# Mutating a nanobody against CodY

Target, the global transcriptional regulator CodY from Bacillales: MILARLEEQFHDDDLILGEYGATVVGMEILREKAEEIEDEARSKAVVQMAISSLSYSELEAIEHIFEELNGKEGLLVASKIADRVGITRSVIVNALRKLESAGVIESRSLGMKGTYIKVLNDKFLFELEKLKNN

Starting nanobody: QVQLQESGGGLVQAGGSLRLSCAASGSISNIALSTWYRQAPGKQREWVATMLSNGAIYYASSVEGRFTLSRDNAKNTVYLQMNSLKPEDTAVYYCNLWRRGVDYWGQGTQVTVSS

Structure prediction before any mutation:
């Protein structure tokens, strides 16, 4: 743009410093965006690898578990889910353990009251929902 | 690291009330589970109540409607308000805080309910 070049040639040192400052801020914003994209890709890859490690029965169990959890955190009774959908308790336990080992969830048994589950990777529920829609 | 001290136990008549406190030596803002257990002599430890980090609270059926769990993060303290106490509530009550596989336990406080 010819007009913009002529304007830059007539600007004082304050304008030149203003353009330099804007450029430095712009480079910092781009660097922060690149870090965010990389972090999101890593989080997504972790979830995809964890889900791919599940057997068909384990994935089915996980879908039912997180449907019933109704959010990122809650208390579930594994035996009631197993009975309702015809999946063994051991399949549920193994599926949860694989997700926990991958850092996707944390869990703890509270005895007869059930199992505490909290989603740690914020890409997990989104990726799980994508599988249900194919 | 984080040390817990229960207090507020004692002897009370059936139908009475007690408030248990579980004071932590450090911040409890990152605790995922805040739980009370109880253990009567010669019996296994029994789960009583748990609060999740999102504020949801769950109670054992034997205490639901009578006990109320609460937490004050500013004071780093978890509470158990026990109303309509029964002789079968007699036990040592333990506070447990849990995060990412790490348990913090208190030493317990005795609650004795006489008829």
């Amino acid at each position: 743009m010819i007009l913009a070049r002529l304007e830059e040639q007539f600007h004082d040192d304050d304008l030149i410093l203003g353009e330099y400052g804007a450029t430095v801020v712009g480079m910092e914003i781009l660097r922060e965006k690149a870090e965010e994209i990389e972090d999101e890709a890593r989080s997504k890859a972790v979830v995809q690898m964890a889900i791919s490690s599940l057997s068909y029965s384990e994935l089915e169990a996980i879908e039912h578990i997180f449907e019933e959890l109704n959010g990122k955190e809650g208390l579930l009774v594994a035996s009631k889910i197993a009975d309702r959908v015809g999946i063994t308790r051991s399949v549920i336990v193994n599926a949860l353990r694989k997700l926990e080992s991958a850092g996707v969830i944390e869990s703890r048994s509270l005895g007869m009251k059930g199992t505490y589950i909290k989603v740690l990777n914020d890409k997990f529920l989104f990726e799980l929902e994508k599988l249900k829609n194919n | 690291q984080v040390q817990l001290q229960e207090s507020g136990g004692g002897l009370v008549q059936a139908g009475g009330s007690l408030r248990l406190s579980c004071a932590a030596s450090g911040s409890i803002s990152n605790i995922a589970l805040s739980t009370w257990y109880r253990q009567a002599p010669g019996k296994q430890r029994e789960w009583v109540a748990t609060m999740l980090s999102n504020g949801a609270i769950y109670y054992a059926s034997s205490v639901e409607g009578r006990f109320t769990l609460s937490r004050d993060n500013a004071k780093n303290t978890v509470y158990l308000q026990m109303n309509s106490l029964k002789p079968e509530d007699t036990a040592v009550y333990y506070c447990n805080l849990w995060r990412r596989g790490v348990d913090y336990w208190g030493q317990g406080t005795q609650v004795t309910v006489s008829s």

The site lay mainly on CodY's strands, where L75, L110 and Y116 offered nonpolar surface among the charged E73, E106, R108, K113 and K118. All three nanobody CDRs reached it, as did framework residue W47. Numbering is sequential along each chain and follows no antibody scheme.

All structures and binding effects here were computed, so they are plausible guesses and not measurements. Each round was built on and compared with the parent, the best design up to that point.

## Round 1: L52Q

For the L52Q variant, predicted affinity held steady, and the parent was kept. In CDR2, glutamine lay against the target's E73, G74 and Y116 just as leucine had, suggesting that a polar side chain of similar size could supply the same packing.

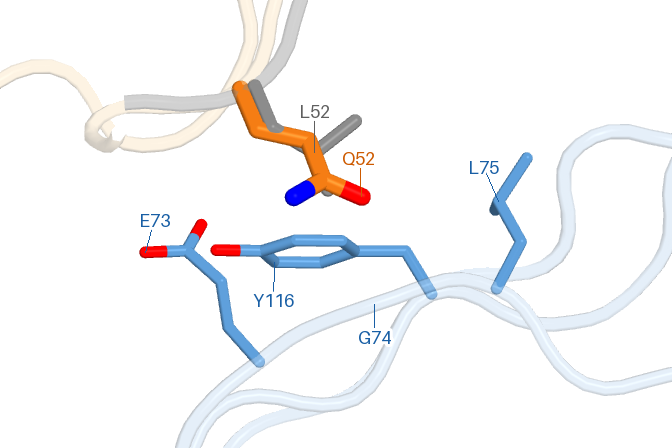
L52Q beside target E73, G74, L75 and Y116, with the old side chain gray, the new one orange and target residues blue. Only one of the repeated predictions is pictured each time, with dashes for its possible hydrogen bonds; the discussion ignores those that don't recur across predictions.

## Round 2: L33M, T50W and N96Q

Here L33M, T50W and N96Q were examined, and predicted binding was greatly diminished. In the parent, CDR1's L33 rested on target R108 and Y116, while T50 and N96 grazed target L110 and R108, respectively. The variant could not be placed reliably. Tryptophan may have crowded the interface, but no mutation could be singled out.

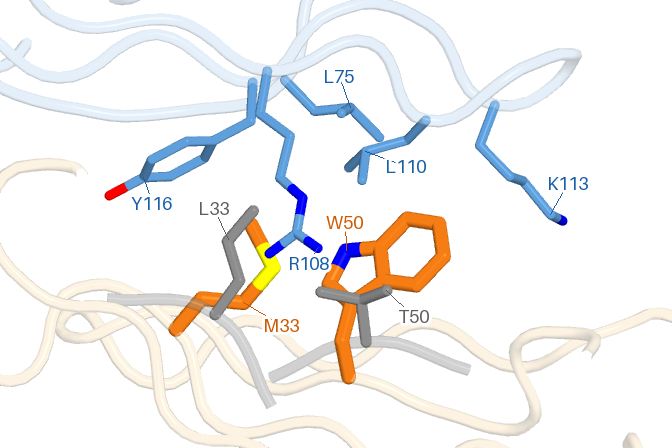
L33M and T50W with target R108, L110 and Y116.

## Round 3: Y58I and N96S

In a word, the prediction for Y58I with N96S was worse. Isoleucine kept tyrosine's contact with target L75, while the shorter serine in CDR3 lost a marginal contact with target R108. These small differences did not clearly explain the decline.

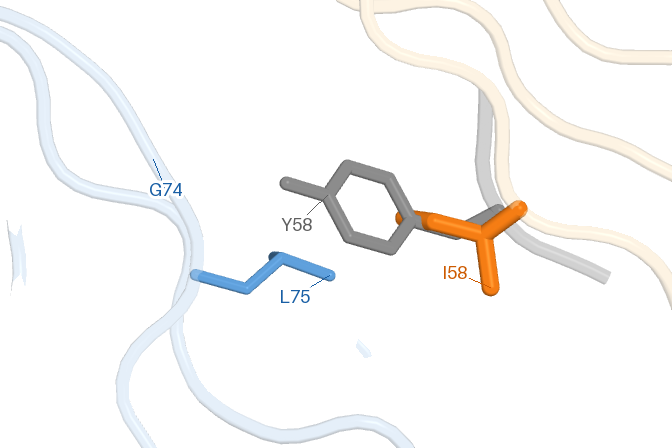
Y58I beside target G74 and L75.

## Round 4: L52F and Y58L

With L52F and Y58L, predicted affinity improved, and both entered the parent. Phenylalanine kept the contacts with target G74 and Y116 and exchanged E73 for L75 and L110. The nanobody's L58 only brushed those two leucines, whereas tyrosine had packed against L75. Elsewhere, CDR3's R100 gained contact with target L120, a loop residue.

The aromatic ring at 52 plausibly covered the nonpolar patch more fully, although the two mutations were not tested apart.

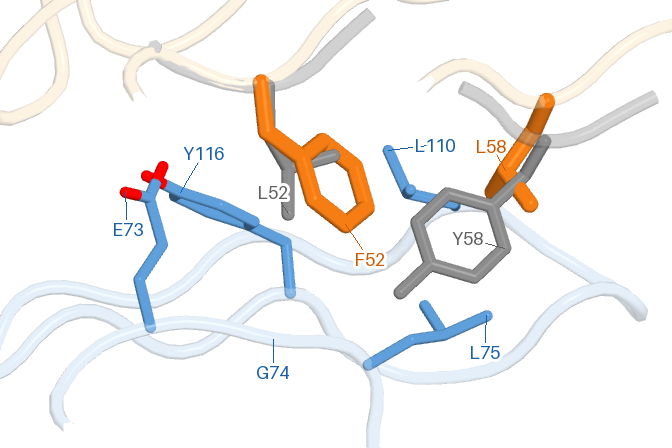
L52F and Y58L with target G74, L75, L110 and Y116.

## Round 5: L33N and S53P

This round examined L33N with S53P, which sharply reduced modelled binding. The parent's L33 had covered target R108 and Y116, and S53 had hydrogen-bonded to target E73 and K118, including a backbone bond to E73. No dependable binding geometry emerged. Proline lacks both a hydroxyl and a backbone NH, and asparagine offers less nonpolar surface than leucine, so either could have contributed.

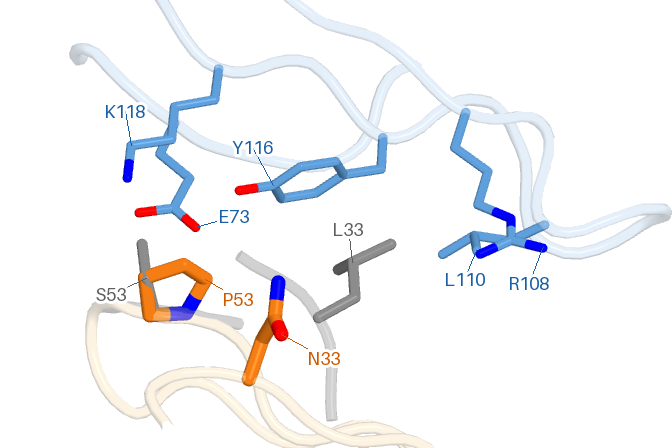
S53P and L33N laid onto the earlier design's pose, with target E73, R108, Y116 and K118.

## Round 6: S53W

The computed verdict on S53W was far worse, and the variant's position on CodY was uncertain. Tryptophan removed the small hydroxyl that had bonded to target E73 and K118, and its ring was probably too bulky for that polar spot.

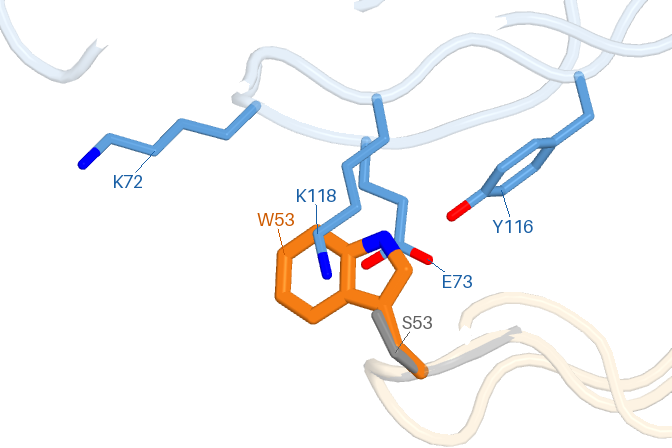
S53W laid onto the earlier design's pose, near target K72, E73, Y116 and K118.

## Round 7: F52Y

For F52Y, predicted affinity declined steeply. Tyrosine still met target G74 and Y116 but lost phenylalanine's contacts with L75 and L110. Since glutamine had matched leucine here, polarity alone seemed an unlikely cause. The rigid ring may instead have directed its added hydroxyl at the target's leucines, which could neither make room nor offer a side-chain hydrogen bond.

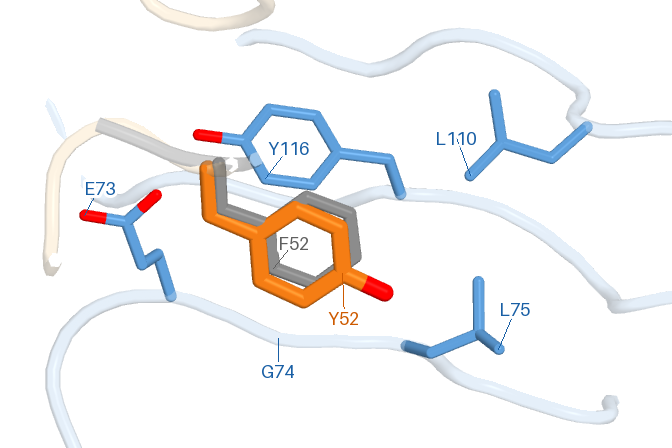
F52Y among target G74, L75, L110 and Y116.

## Round 8: N54Y, L58R and Y59R

When N54Y, L58R and Y59R were examined, expected binding fell heavily. In the parent's CDR2, N54 had packed against target E73 and made a backbone hydrogen bond to it, L58 had skimmed target L75 and L110, and Y59 had no stable partner. The variant gave no trustworthy complex. Extra bulk near target E73 or a charge beside the nonpolar patch might have been responsible.

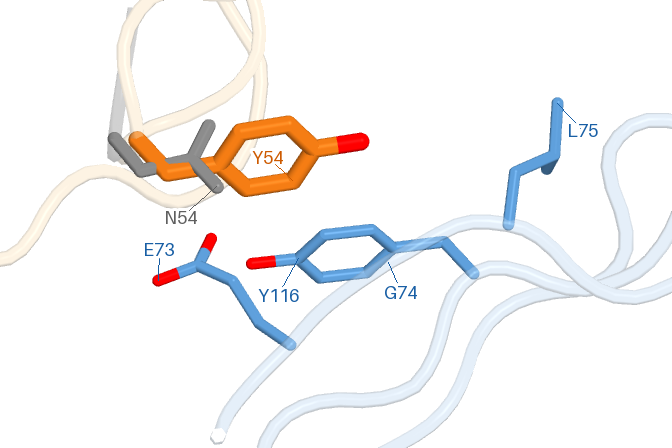
N54Y with target E73, G74, L75 and Y116.

## Round 9: S53N

S53N was, in short, predicted to be much worse, with no convincing placement on the target. Asparagine can form hydrogen bonds, yet apparently could not replace serine's to target E73 and K118. Taken with the proline and tryptophan variants, this suggested that serine's size and geometry mattered as well as its polarity.

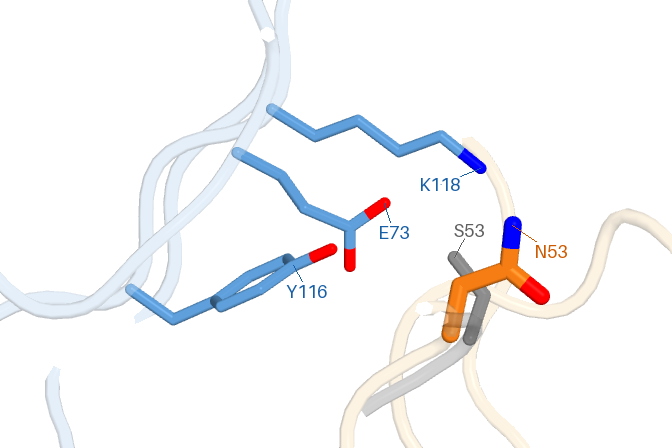
S53N beside target E73, Y116 and K118.

## Round 10: A32S

For the A32S variant, computed affinity improved, making it the new parent. This CDR1 residue kept alanine's packing against target Y116 and added a hydrogen bond to target E106. The hydroxyl probably helped by reaching a nearby carboxylate while adding little bulk.

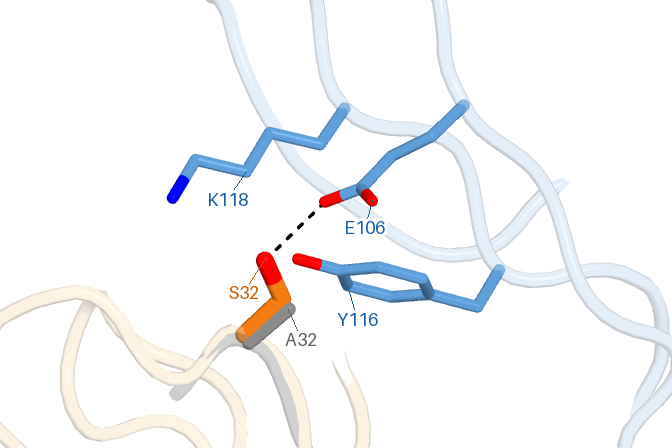
A32S with target E106, Y116 and K118.

## Round 11: L33E and F52V

Next came L33E with F52V, which greatly weakened predicted binding. The parent's L33 and F52 had both touched target Y116, with L33 also against R108 and F52 reaching G74, L75 and L110. The variant found no reliable fit. Valine was probably too short to span that patch, and any attraction between glutamate and target R108 did not rescue the pair.

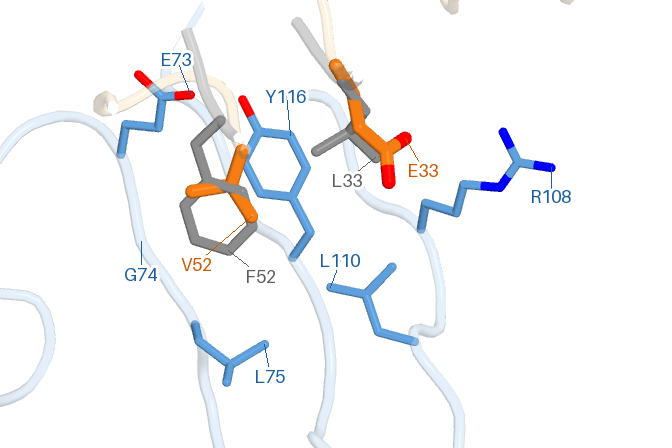
L33E and F52V laid onto the earlier design's pose, with target L75, R108, L110 and Y116.

## Round 12: I57T

In a word, I57T was neutral in the prediction, so the parent stayed. Neither isoleucine nor threonine at this CDR2 position made a lasting contact with CodY, consistent with the lack of effect.

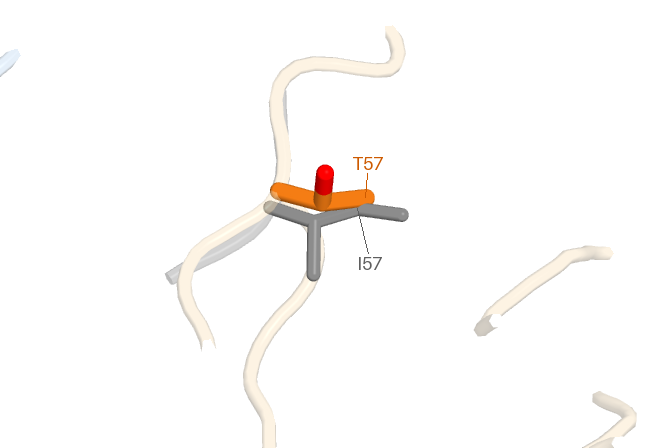
I57T, with no target residue close enough to draw.

## Round 13: S29A

With S29A, modelled affinity remained about level, and the parent was unchanged. This CDR1 position had no steady target partner before or after, so removing its hydroxyl cost no interface bond.

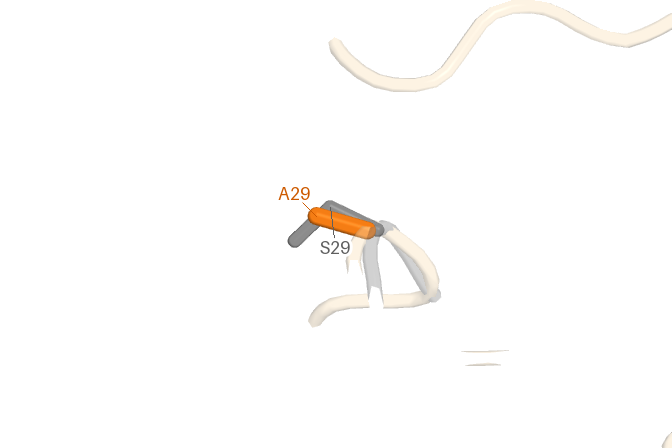
S29A, with no target residue within drawing range.

## Round 14: W98H

Here W98H was examined, and it strongly diminished predicted binding. The CDR3 tryptophan had lain across target E106, S107, R108 and Y116. Histidine packed only against R108 and hydrogen-bonded to E106. The nanobody's Y37 and N96 gained hydrogen bonds to target R108, while its R100 lost target L120. The new polar contacts apparently could not make up for the broad indole surface.

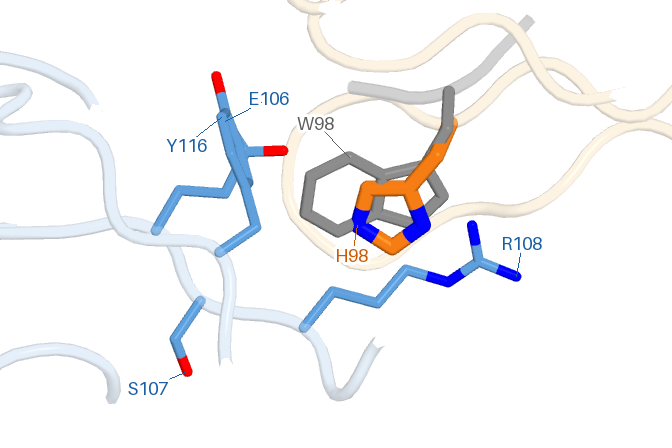
W98H against target E106, S107, R108 and Y116.

## Round 15: S29A, I57T and R99G

The one-word prediction for S29A, I57T and R99G was better, and all three were carried forward. Positions 29 and 57 still lacked steady contacts, and glycine at 99 grazed target E106 as arginine had. The neighbouring nanobody residue R100 gained a salt bridge to E106, though it also approached the like charge of target K118.

Because S29A and I57T had each been neutral, R99G was the likeliest contributor, perhaps by letting CDR3 flex and reposition R100. It was not tested alone.

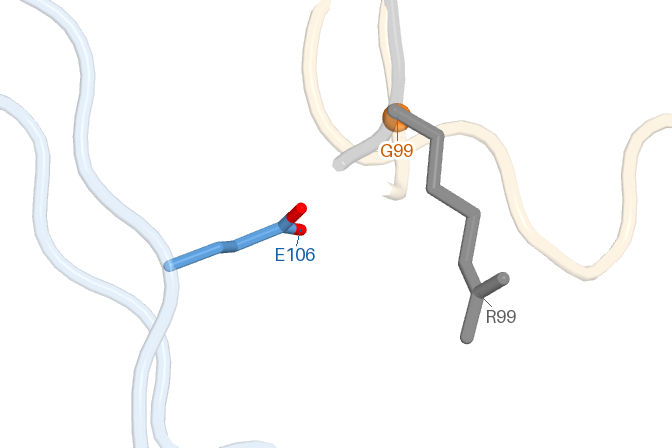
R99G beside target E106.

## Round 16: S32D, F52L and G99R

For S32D, F52L and G99R together, predicted affinity dropped sharply. Aspartate stayed against target Y116 and formed a salt bridge with K118, but replaced serine's hydrogen bond to target E106 with a close pairing of negative charges. Leucine at 52 retained only target Y116, and arginine at 99 made no steady contact. The nanobody's R100 no longer sat near target K118. Repulsion and lost packing probably outweighed the gains, though their shares were unresolved.

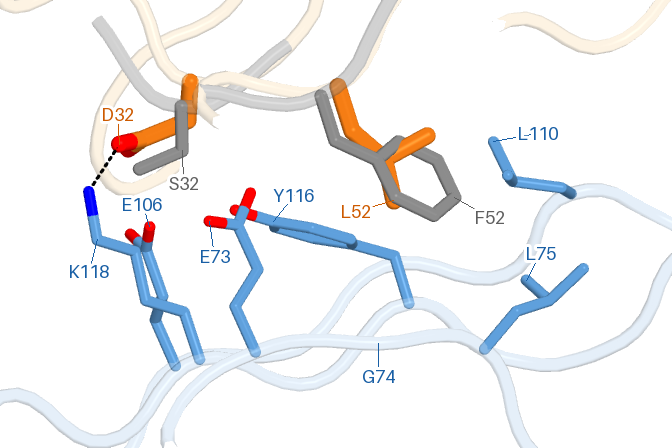
S32D and F52L with target L75, E106, L110, Y116 and K118.

## The resulting design

The best design came from round 15. It carried S29A, A32S, L52F, I57T, Y58L and R99G, had a confidently modelled interface, and was predicted to bind far better than the start.

Final sequence: QVQLQESGGGLVQAGGSLRLSCAASGSIANISLSTWYRQAPGKQREWVATMFSNGATLYASSVEGRFTLSRDNAKNTVYLQMNSLKPEDTAVYYCNLWGRGVDYWGQGTQVTVSS

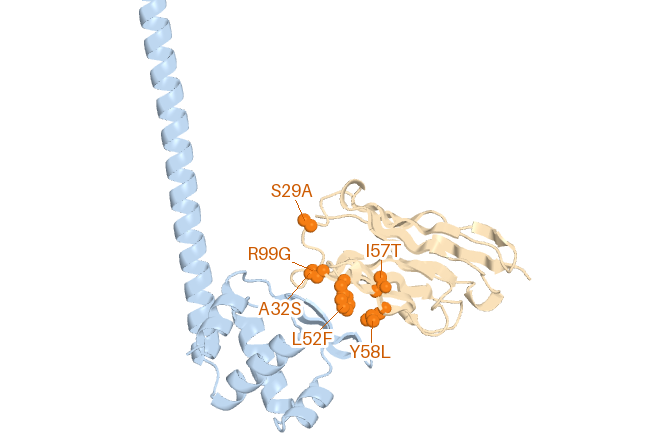
The final complex, with CodY pale blue, the nanobody pale orange and side chains that differ from the start as orange spheres.

## What CodY wanted from a binder

The predictions favored hydrophobic packing around target Y116. Nanobody F52 extended it to the target's L75 and L110, while L33 and the large ring of W98 also covered target R108. Small hydroxyl side chains suited the nearby charges, with nanobody S32 bonding to target E106 and S53 to target E73 and K118.

Supporting contacts ran from nanobody N54 to target E73 and from W47 to target K113. Salt bridges joined nanobody R100 and D103 to target E106 and R108, respectively, the first possibly aided by glycine at 99. Nanobody positions 29 and 57 tolerated the mutations tried.

The predictions disfavored larger residues at nanobody position 53, tyrosine at 52 and histidine at 98. Replacing L33, shrinking F52 or putting an acid at 32 also looked unfavorable, though that evidence came only from combined mutations. New polar contacts appeared to pay off when the existing packing was preserved.